Student: What is the starting design, and how does it sit?

The target is the NTPase domain-containing DNA polymerase III alpha subunit protein from Sulfurimonas: MSNKYHYKAYKEGLLQRMAIQGLREKIDPSDENYAEYEKVIKKEISTLEKIKFDGYMLLLADVVLVSREISGFVSCFGSIQNSLTAFVLDIVDVYEFDKNNFKNFTPFAKKPVVNILISSYANGGCVGYIKHKYPDLIKKVKKRTIIFNDDLIIKFIDLGIEIKVKETQE

The binder is a nanobody: QVQLVETGGGLVQPGGSLRLSCTASGFISKNYLPTWYRQAPGKQRELVAVINSGGTYTNYTDSVRGRFTISRDNTKNMVYLQMNSLKPEDTAVYYCNVTYSSSWGQGTQVTVSS

Predicted structure:
């Protein structure tokens, strides 16, 4: 399946069901903007489905969860940083909300790069998990970098390079 | 939106102590990773300390290890940096962040001077 997990995720509506459940777990339903958060998430997911990235969002949620268990800490950022869907799925730690200007998630201009900050001792375990669970999606593994066909790059990084990545705004 | 407010800086003599505080608000996961950075004049911002959500993992840049302690109080949504045995080379503006946020607060100035 060249579209990876997109076909299954799309047919089952899995990303939307998980994201709406994640929203309910994180945000009080009495929040005056709750309906707007749902609207933003649904629009993001429609965009992600159109570009066939919905399966990779599920992959990222799984990878971040397992990496947190292996490493003891995780911080995930990069091309998905501004996604409310990524926030409610526990992929990213913060979401920059602007009450006066709700931003839509825009398609990637370039192949997305996602950085996952972990302890250096966790590198082998995190890379090994991905190789074991998603072998058919992997084009190349180079040390801490995993290239998923032409669709996604995941980079495991340590604390010493974090500030440079944020400042260059890749 | 995520907002970060740093307090507790000041002027102190070498060997002195300060305790910095950080308040973070906005859409922030309980799994977020509080981090202290500092920036001296004319230099790039550098990582100082990090703590995980449960407080079970901490790490420090080598130049402050053993002198600085990061901690957190999740009930008050506060992050702290206890700075002991301060040296002139610790002089900088100190910032807290949640590692993902591209937003920075104004920081708090720490000046160590004899």
């Amino acid at each position: 399946m060249s579209n990876k997990y997109h076909y299954k995720a799309y047919k089952e509506g899995l990303l939307q069901r998980m994201a709406i459940q994640g929203l309910r777990e994180k945000i009080d339903p009495s929040d005056e903007n709750y309906a707007e958060y749902e609207k933003v998430i649904k629009k993001e997911i429609s965009t992600l489905e159109k570009i066939k990235f919905d399966g990779y969002m599920l992959l990222l949620a799984d990878v971040v969860l397992v990496s947190r268990e292996i490493s003891g800490f995780v911080s995930c950022f990069g091309s998905i940083q501004n996604s409310l869907t990524a926030f409610v799925l526990d992929i990213v730690d913060v979401y920059e909300f602007d009450k006066n200007n709700f931003k839509n998630f825009t398609p990637f201009a370039k192949k997305p790069v996602v950085n996952i900050l972990i302890s250096s001792y966790a590198n082998g375990g995190c890379v090994g998990y991905i190789k074991h669970k998603y072998p058919d999606l992997i084009k190349k593994v180079k040390k801490r970098t995993i290239i998923f066909n032409d669709d996604l790059i995941i980079k495991f990084i340590d604390l010493g390079i974090e500030i440079k990545v944020k400042e260059t705004q890749e | 939106q995520v907002q970060l407010v740093e307090t507790g800086g000041g002027l102190v003599q070498p060997g002195g102590s300060l305790r910095l505080s950080c308040t973070a608000s906005g859409f922030i996961s309980k799994n977020y990773l509080p981090t202290w950075y500092r920036q001296a004049p004319g230099k790039q911002r550098e990582l100082v300390a990090v703590i995980n959500s449960g407080g079970t993992y901490t790490n420090y840049t080598d130049s402050v290890r053993g002198r600085f302690t990061i901690s957190r109080d999740n009930t008050k949504n506060m992050v702290y940096l206890q700075m002991n045995s301060l040296k002139p080379e610790d002089t900088a503006v100190y910032y807290c962040n949640v590692t993902y946020s591209s937003s920075w607060g104004q920081g708090t100035q720490v000046t160590v001077s004899s």

Tutor: Numbering is sequential along each chain. CDR1 lies along the target's D93 to Y95 loop, with binder F27 among hydrophobic side chains. CDR2 reaches target F73 and L159, and CDR3 meets target F77 and V94. All structures and binding effects here come from computation, not measurement.

Student: Step 1 is S29L+Y57I. Binder S29 makes a backbone hydrogen bond with target D93, and Y57 rests on target F73. What happens?

Tutor: Predicted affinity is much lower, with no reliable pose. Leucine may sit poorly beside the charged D93, but either mutation could be responsible. The starting design remains the parent sequence.

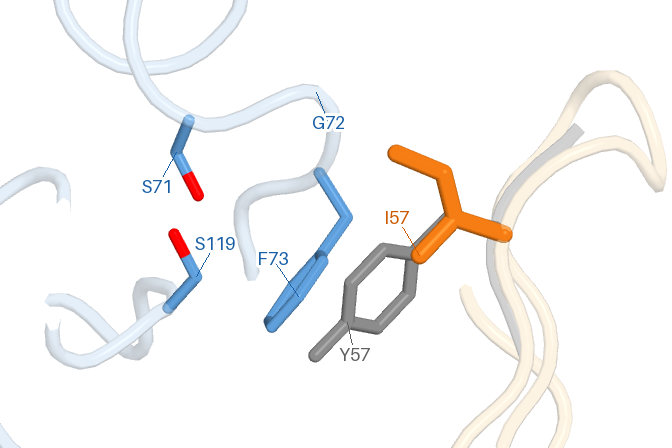
Y57I overlaid on the parent pose near target G72 and F73, with the old side chain gray, the new orange and target residues blue. In every panel, a dashed line is a polar contact in that particular model; the discussion ignores those that don't recur across predictions.

Student: Step 2 is F27Y+Y32F. F27 nestles among target I27, Y37, L84, F87 and Y95, while Y32 touches target D93.

Tutor: This is expected to hurt badly, and the binder cannot be placed with confidence. Adding a hydroxyl in that hydrophobic pocket may be costly, as may removing one near D93.

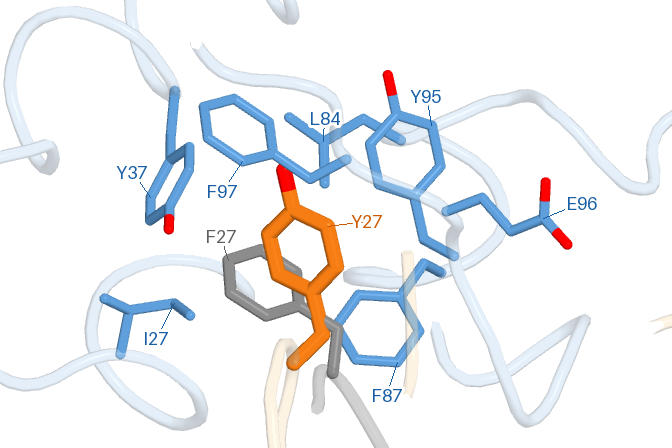
F27Y among target I27, Y37, L84, F87 and Y95.

Student: Step 3 is T58I+T99L. T58 has no consistent contact, and T99 in CDR3 grazes target S75.

Tutor: Predicted affinity is higher, so this becomes the parent sequence. I58 stays off the target, while L99 settles against target S75 and L117. Leucine's longer nonpolar reach probably explains the gain, though it is not tested alone.

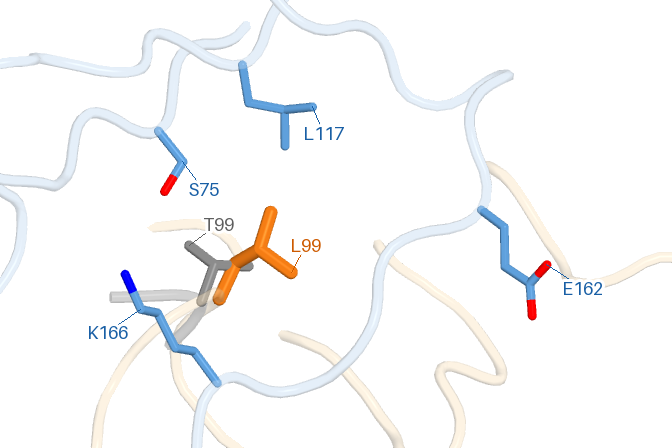
T99L near target S75 and L117.

Student: Step 4 is I28M+L99E, changing that leucine and a CDR1 residue that starts out against target V94.

Tutor: The variant is expected to be a far weaker binder, and its placement is uncertain. Glutamate likely pays a price for burying its charge near target L117, and methionine may contribute.

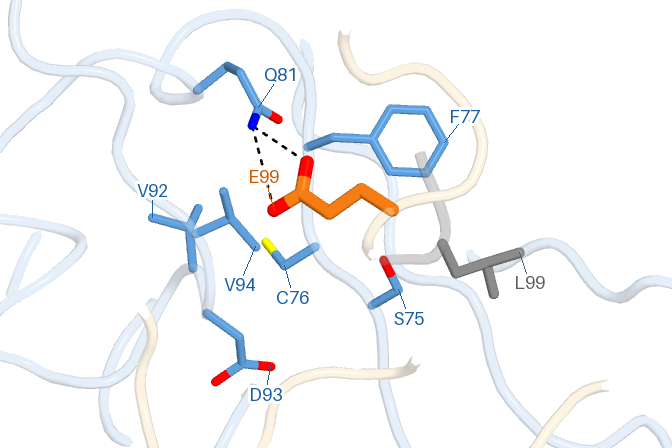
L99E near target S75, F77 and V94.

Student: Step 5 is Y32D+S103E. Y32 lies against target D93, and S103 hydrogen-bonds to target E96.

Tutor: Predicted affinity falls steeply, leaving no trustworthy pose. Each mutation puts an acid beside a target acid, so repulsion is plausible.

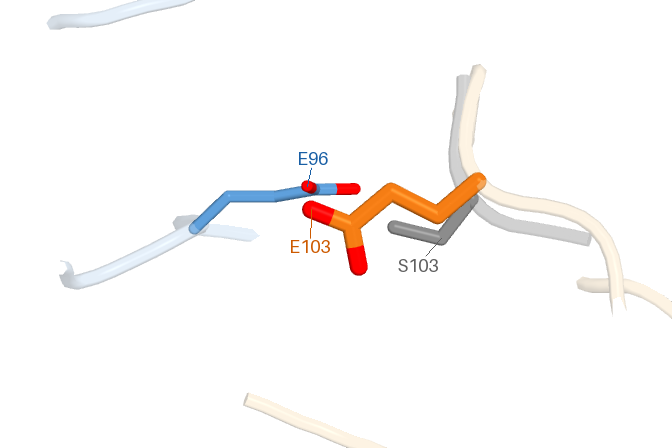
S103E overlaid on the parent pose beside target E96.

Student: Step 6 is L99V+Y100V. L99 contacts target S75 and L117, and Y100 leans on target F77.

Tutor: Predicted affinity is about the same, and the parent sequence stays. V99 still reaches L117 and V100 still meets F77, suggesting that position 100 does not need a ring.

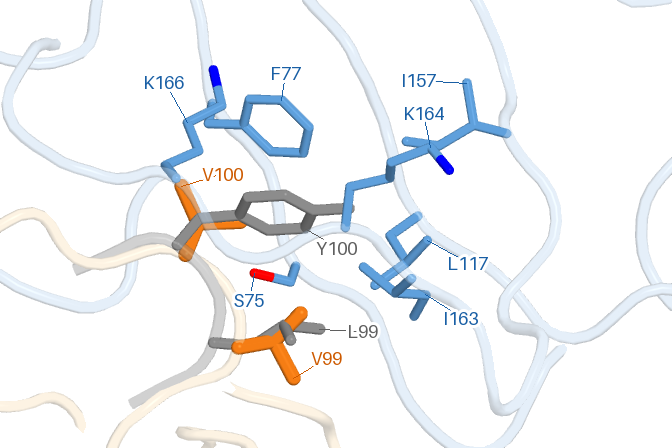
L99V+Y100V near target S75, F77 and L117.

Student: Step 7 is F27V+Y100L, replacing the rings in the target's hydrophobic pocket and on its F77.

Tutor: The pair is expected to hurt greatly, and no dependable pose emerges. Since position 100 tolerates valine, suspicion falls on F27V, which probably leaves the pocket underfilled.

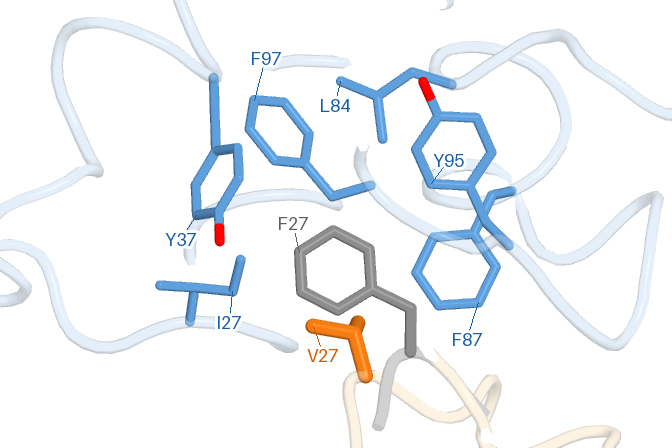
F27V among target I27, Y37, L84, F87 and Y95.

Student: Step 8 is Y32A+Y100N. These tyrosines touch target D93 and F77, respectively.

Tutor: Predicted affinity is much higher, and both mutations enter the parent sequence. A32 still touches D93. N100 keeps F77 and adds hydrogen bonds to target S75 and, through backbone, Q81. Binder S29 gains a hydrogen bond to D93 and S101 meets target V94, though L99 leaves L117. Smaller side chains may let the loops settle, with the amide suiting its polar neighbors, but the credit cannot be divided.

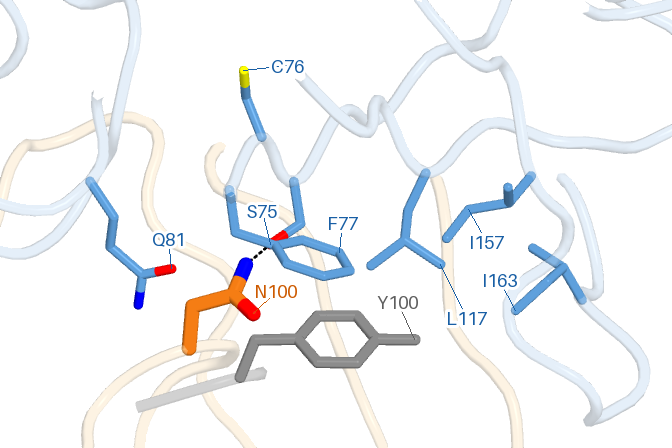
Y100N near target S75, F77 and Q81.

Student: Step 9 is F27I+N100H. F27's pocket now includes target F97, and N100 has those new hydrogen bonds.

Tutor: This is expected to be a weaker binder. H100 preserves the bonds, but the pose shifts, and the new isoleucine misses the target's I27, L84 and F97. Incomplete filling of the pocket is the likelier cause.

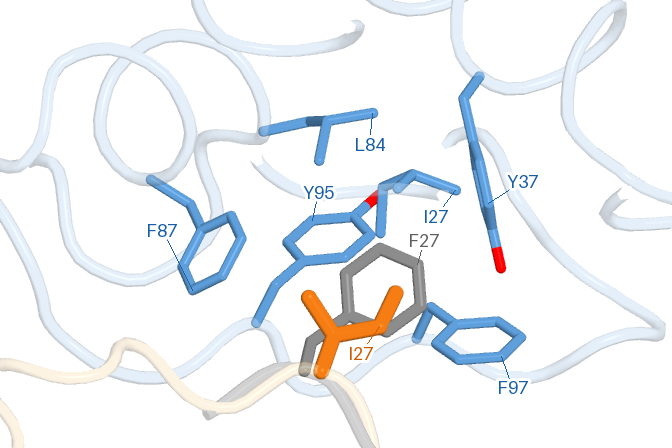
F27I among target I27, Y37, L84, F87 and F97.

Student: Step 10 is F27Y+S102G, pairing the pocket residue with a CDR3 serine that only brushes target E96.

Tutor: Predicted affinity is far lower. Y27 hydrogen-bonds to target D31 but stops packing against L84, Y95 and F97, while G102 has no lasting contact. The hydroxyl seems to draw the ring out of position, although glycine could also loosen CDR3.

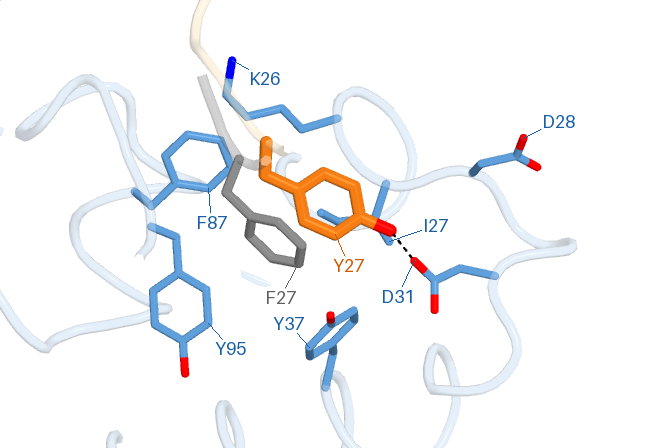
F27Y near target I27, D31, Y37 and F87.

Student: Step 11 is N59F+V98I. N59 in CDR2 touches target I161, and V98 in CDR3 touches target V94.

Tutor: These are expected to hurt. F59 adds target F73 and I98 keeps V94, but binder L99 loses target S75. The extra bulk may displace CDR3, so added contact is no guarantee.

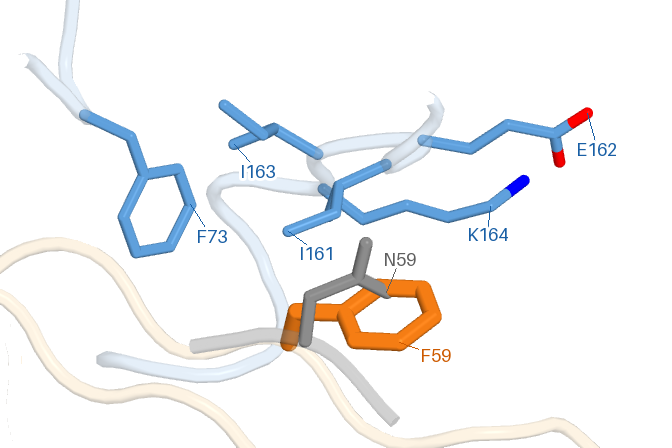
N59F near target F73 and I161.

Student: Step 12 is L33A+T56A. L33 rests on target F73, and T56 shares a backbone hydrogen bond with target K166.

Tutor: Predicted affinity drops. Both alanines keep those contacts, yet the binder's S29 and N100 lose hydrogen bonds to target D93 and Q81. Perhaps leucine's bulk against F73 helps position the loops.

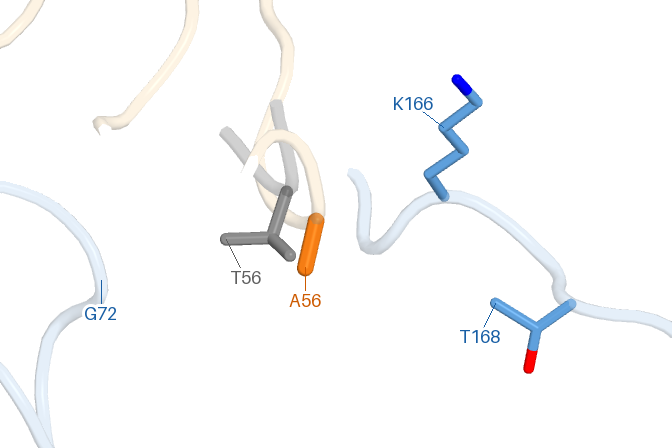
T56A near target G72 and K166.

Student: Step 13 is S102Y+S103Y. The first serine skims target E96, and the second hydrogen-bonds to it.

Tutor: The result is expected to be a weaker binder. Y102 hardly reaches target Q81, Y103 trades the hydrogen bond for packing on E96, and binder S101 leaves target V94. Small polar residues probably suit this acidic spot better.

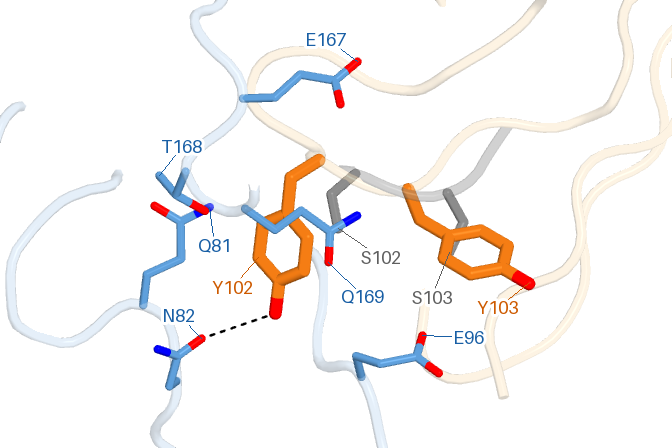
S102Y+S103Y near target Q81 and E96.

Student: Step 14 is Y57T+S101A. Y57 lies on target F73 and I163, and S101 on target V94.

Tutor: Predicted affinity is essentially unchanged, so neither is kept. A101 retains V94, and T57 loses contact. The pose shifts, bringing binder I58 onto target F73 and L159, which may compensate.

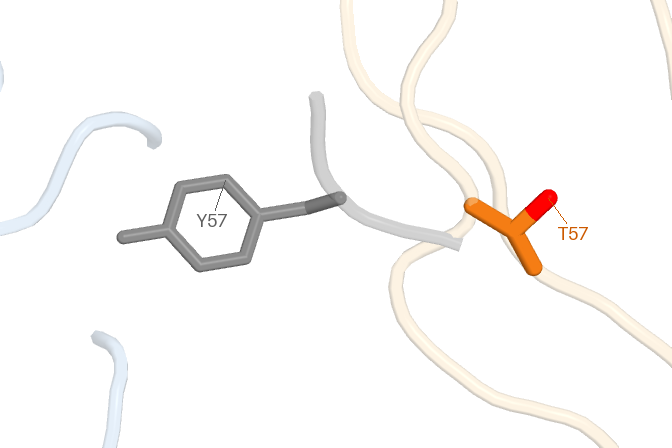
Y57T with the old binder overlaid on the new pose, and no target residue close enough to draw.

Student: Step 15 is N31Y+P34M, both in CDR1. N31 touches target R68, and P34 has no regular partner.

Tutor: This pair is expected to help and joins the parent sequence. Y31 spans target R68 and D90, while M34 stays out of contact. The pose shifts, and binder S102 gains hydrogen bonds to target E96, though S29 loses one to D93. A polar ring plausibly suits those charged residues, but removing proline could also relax the loop.

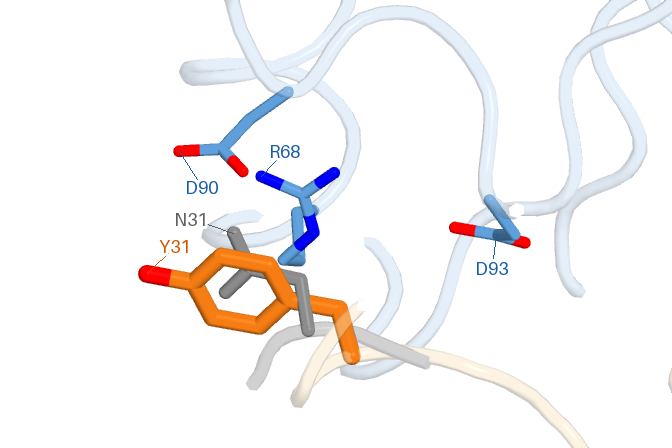
N31Y near target R68, D90 and D93.

Student: Step 16 is L33V+Y57R. Both old residues press against target F73.

Tutor: Predicted affinity is lower. Both replacements keep F73, and R57 also touches target G72 and hydrogen-bonds to target Y121. However, the pose moves and binder S102 loses its bonds to E96, which may outweigh those gains.

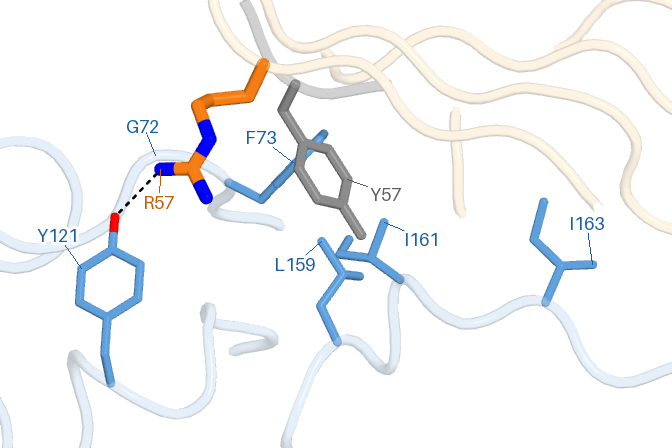
Y57R near target G72, F73 and Y121.

Student: Step 17 is N59Y+V98H. N59 now has no stable contact, and V98 sits against target V94.

Tutor: This is expected to hurt severely, with no credible pose. Histidine may be too large and polar beside V94, though the ring at 59 could share the blame.

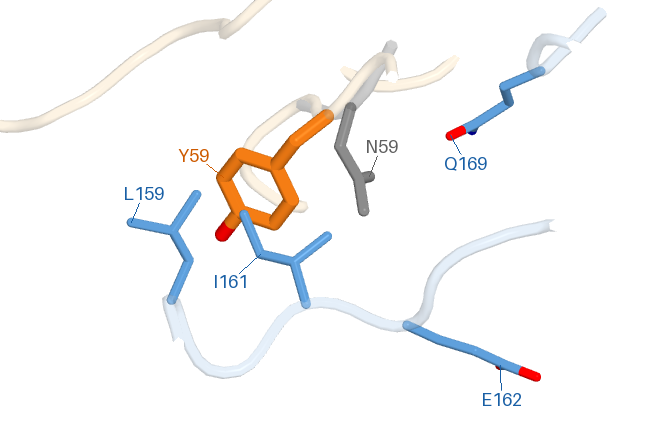
N59Y overlaid on the parent pose near target L159 and I161.

Student: Which design comes out best?

Tutor: The one from step 15, carrying N31Y+Y32A+P34M+T58I+T99L+Y100N. It has a confidently modelled interface and is expected to be a much stronger binder than the start.

Its sequence is: QVQLVETGGGLVQPGGSLRLSCTASGFISKYALMTWYRQAPGKQRELVAVINSGGTYINYTDSVRGRFTISRDNTKNMVYLQMNSLKPEDTAVYYCNVLNSSSWGQGTQVTVSS

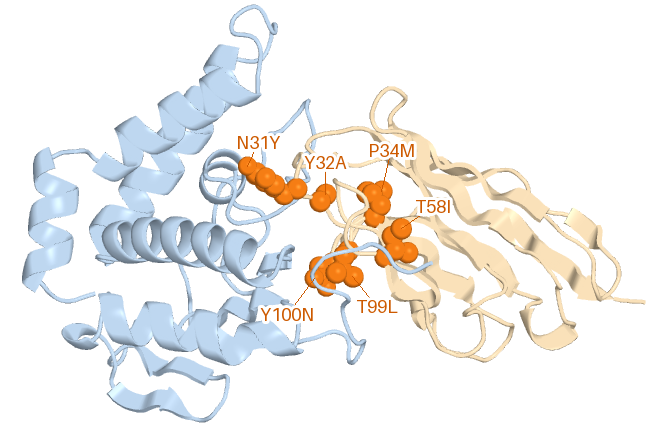
The whole final complex, with the target pale blue, the binder pale orange and side chains that differ from the start as orange spheres.

Student: So what does this target want from a binder?

Tutor: Mutations always come in pairs here, so single preferences are inferences. The predictions favor phenylalanine at binder position 27, filling the hydrophobic pocket, with S29 bonding through its backbone to target D93. They favor tyrosine at 31 across target R68 and D90, a small residue at 32, and leucine at 33 on target F73.

In CDR3, they favor valine at 98 against target V94, an aliphatic residue at 99 toward target L117, asparagine at 100 by target S75 and F77, and serines at 102 and 103 bonding to target E96. They disfavor shrinking or hydroxylating F27, placing acids at 32, 99 or 103, and adding bulk at 59, 98, 102 or 103.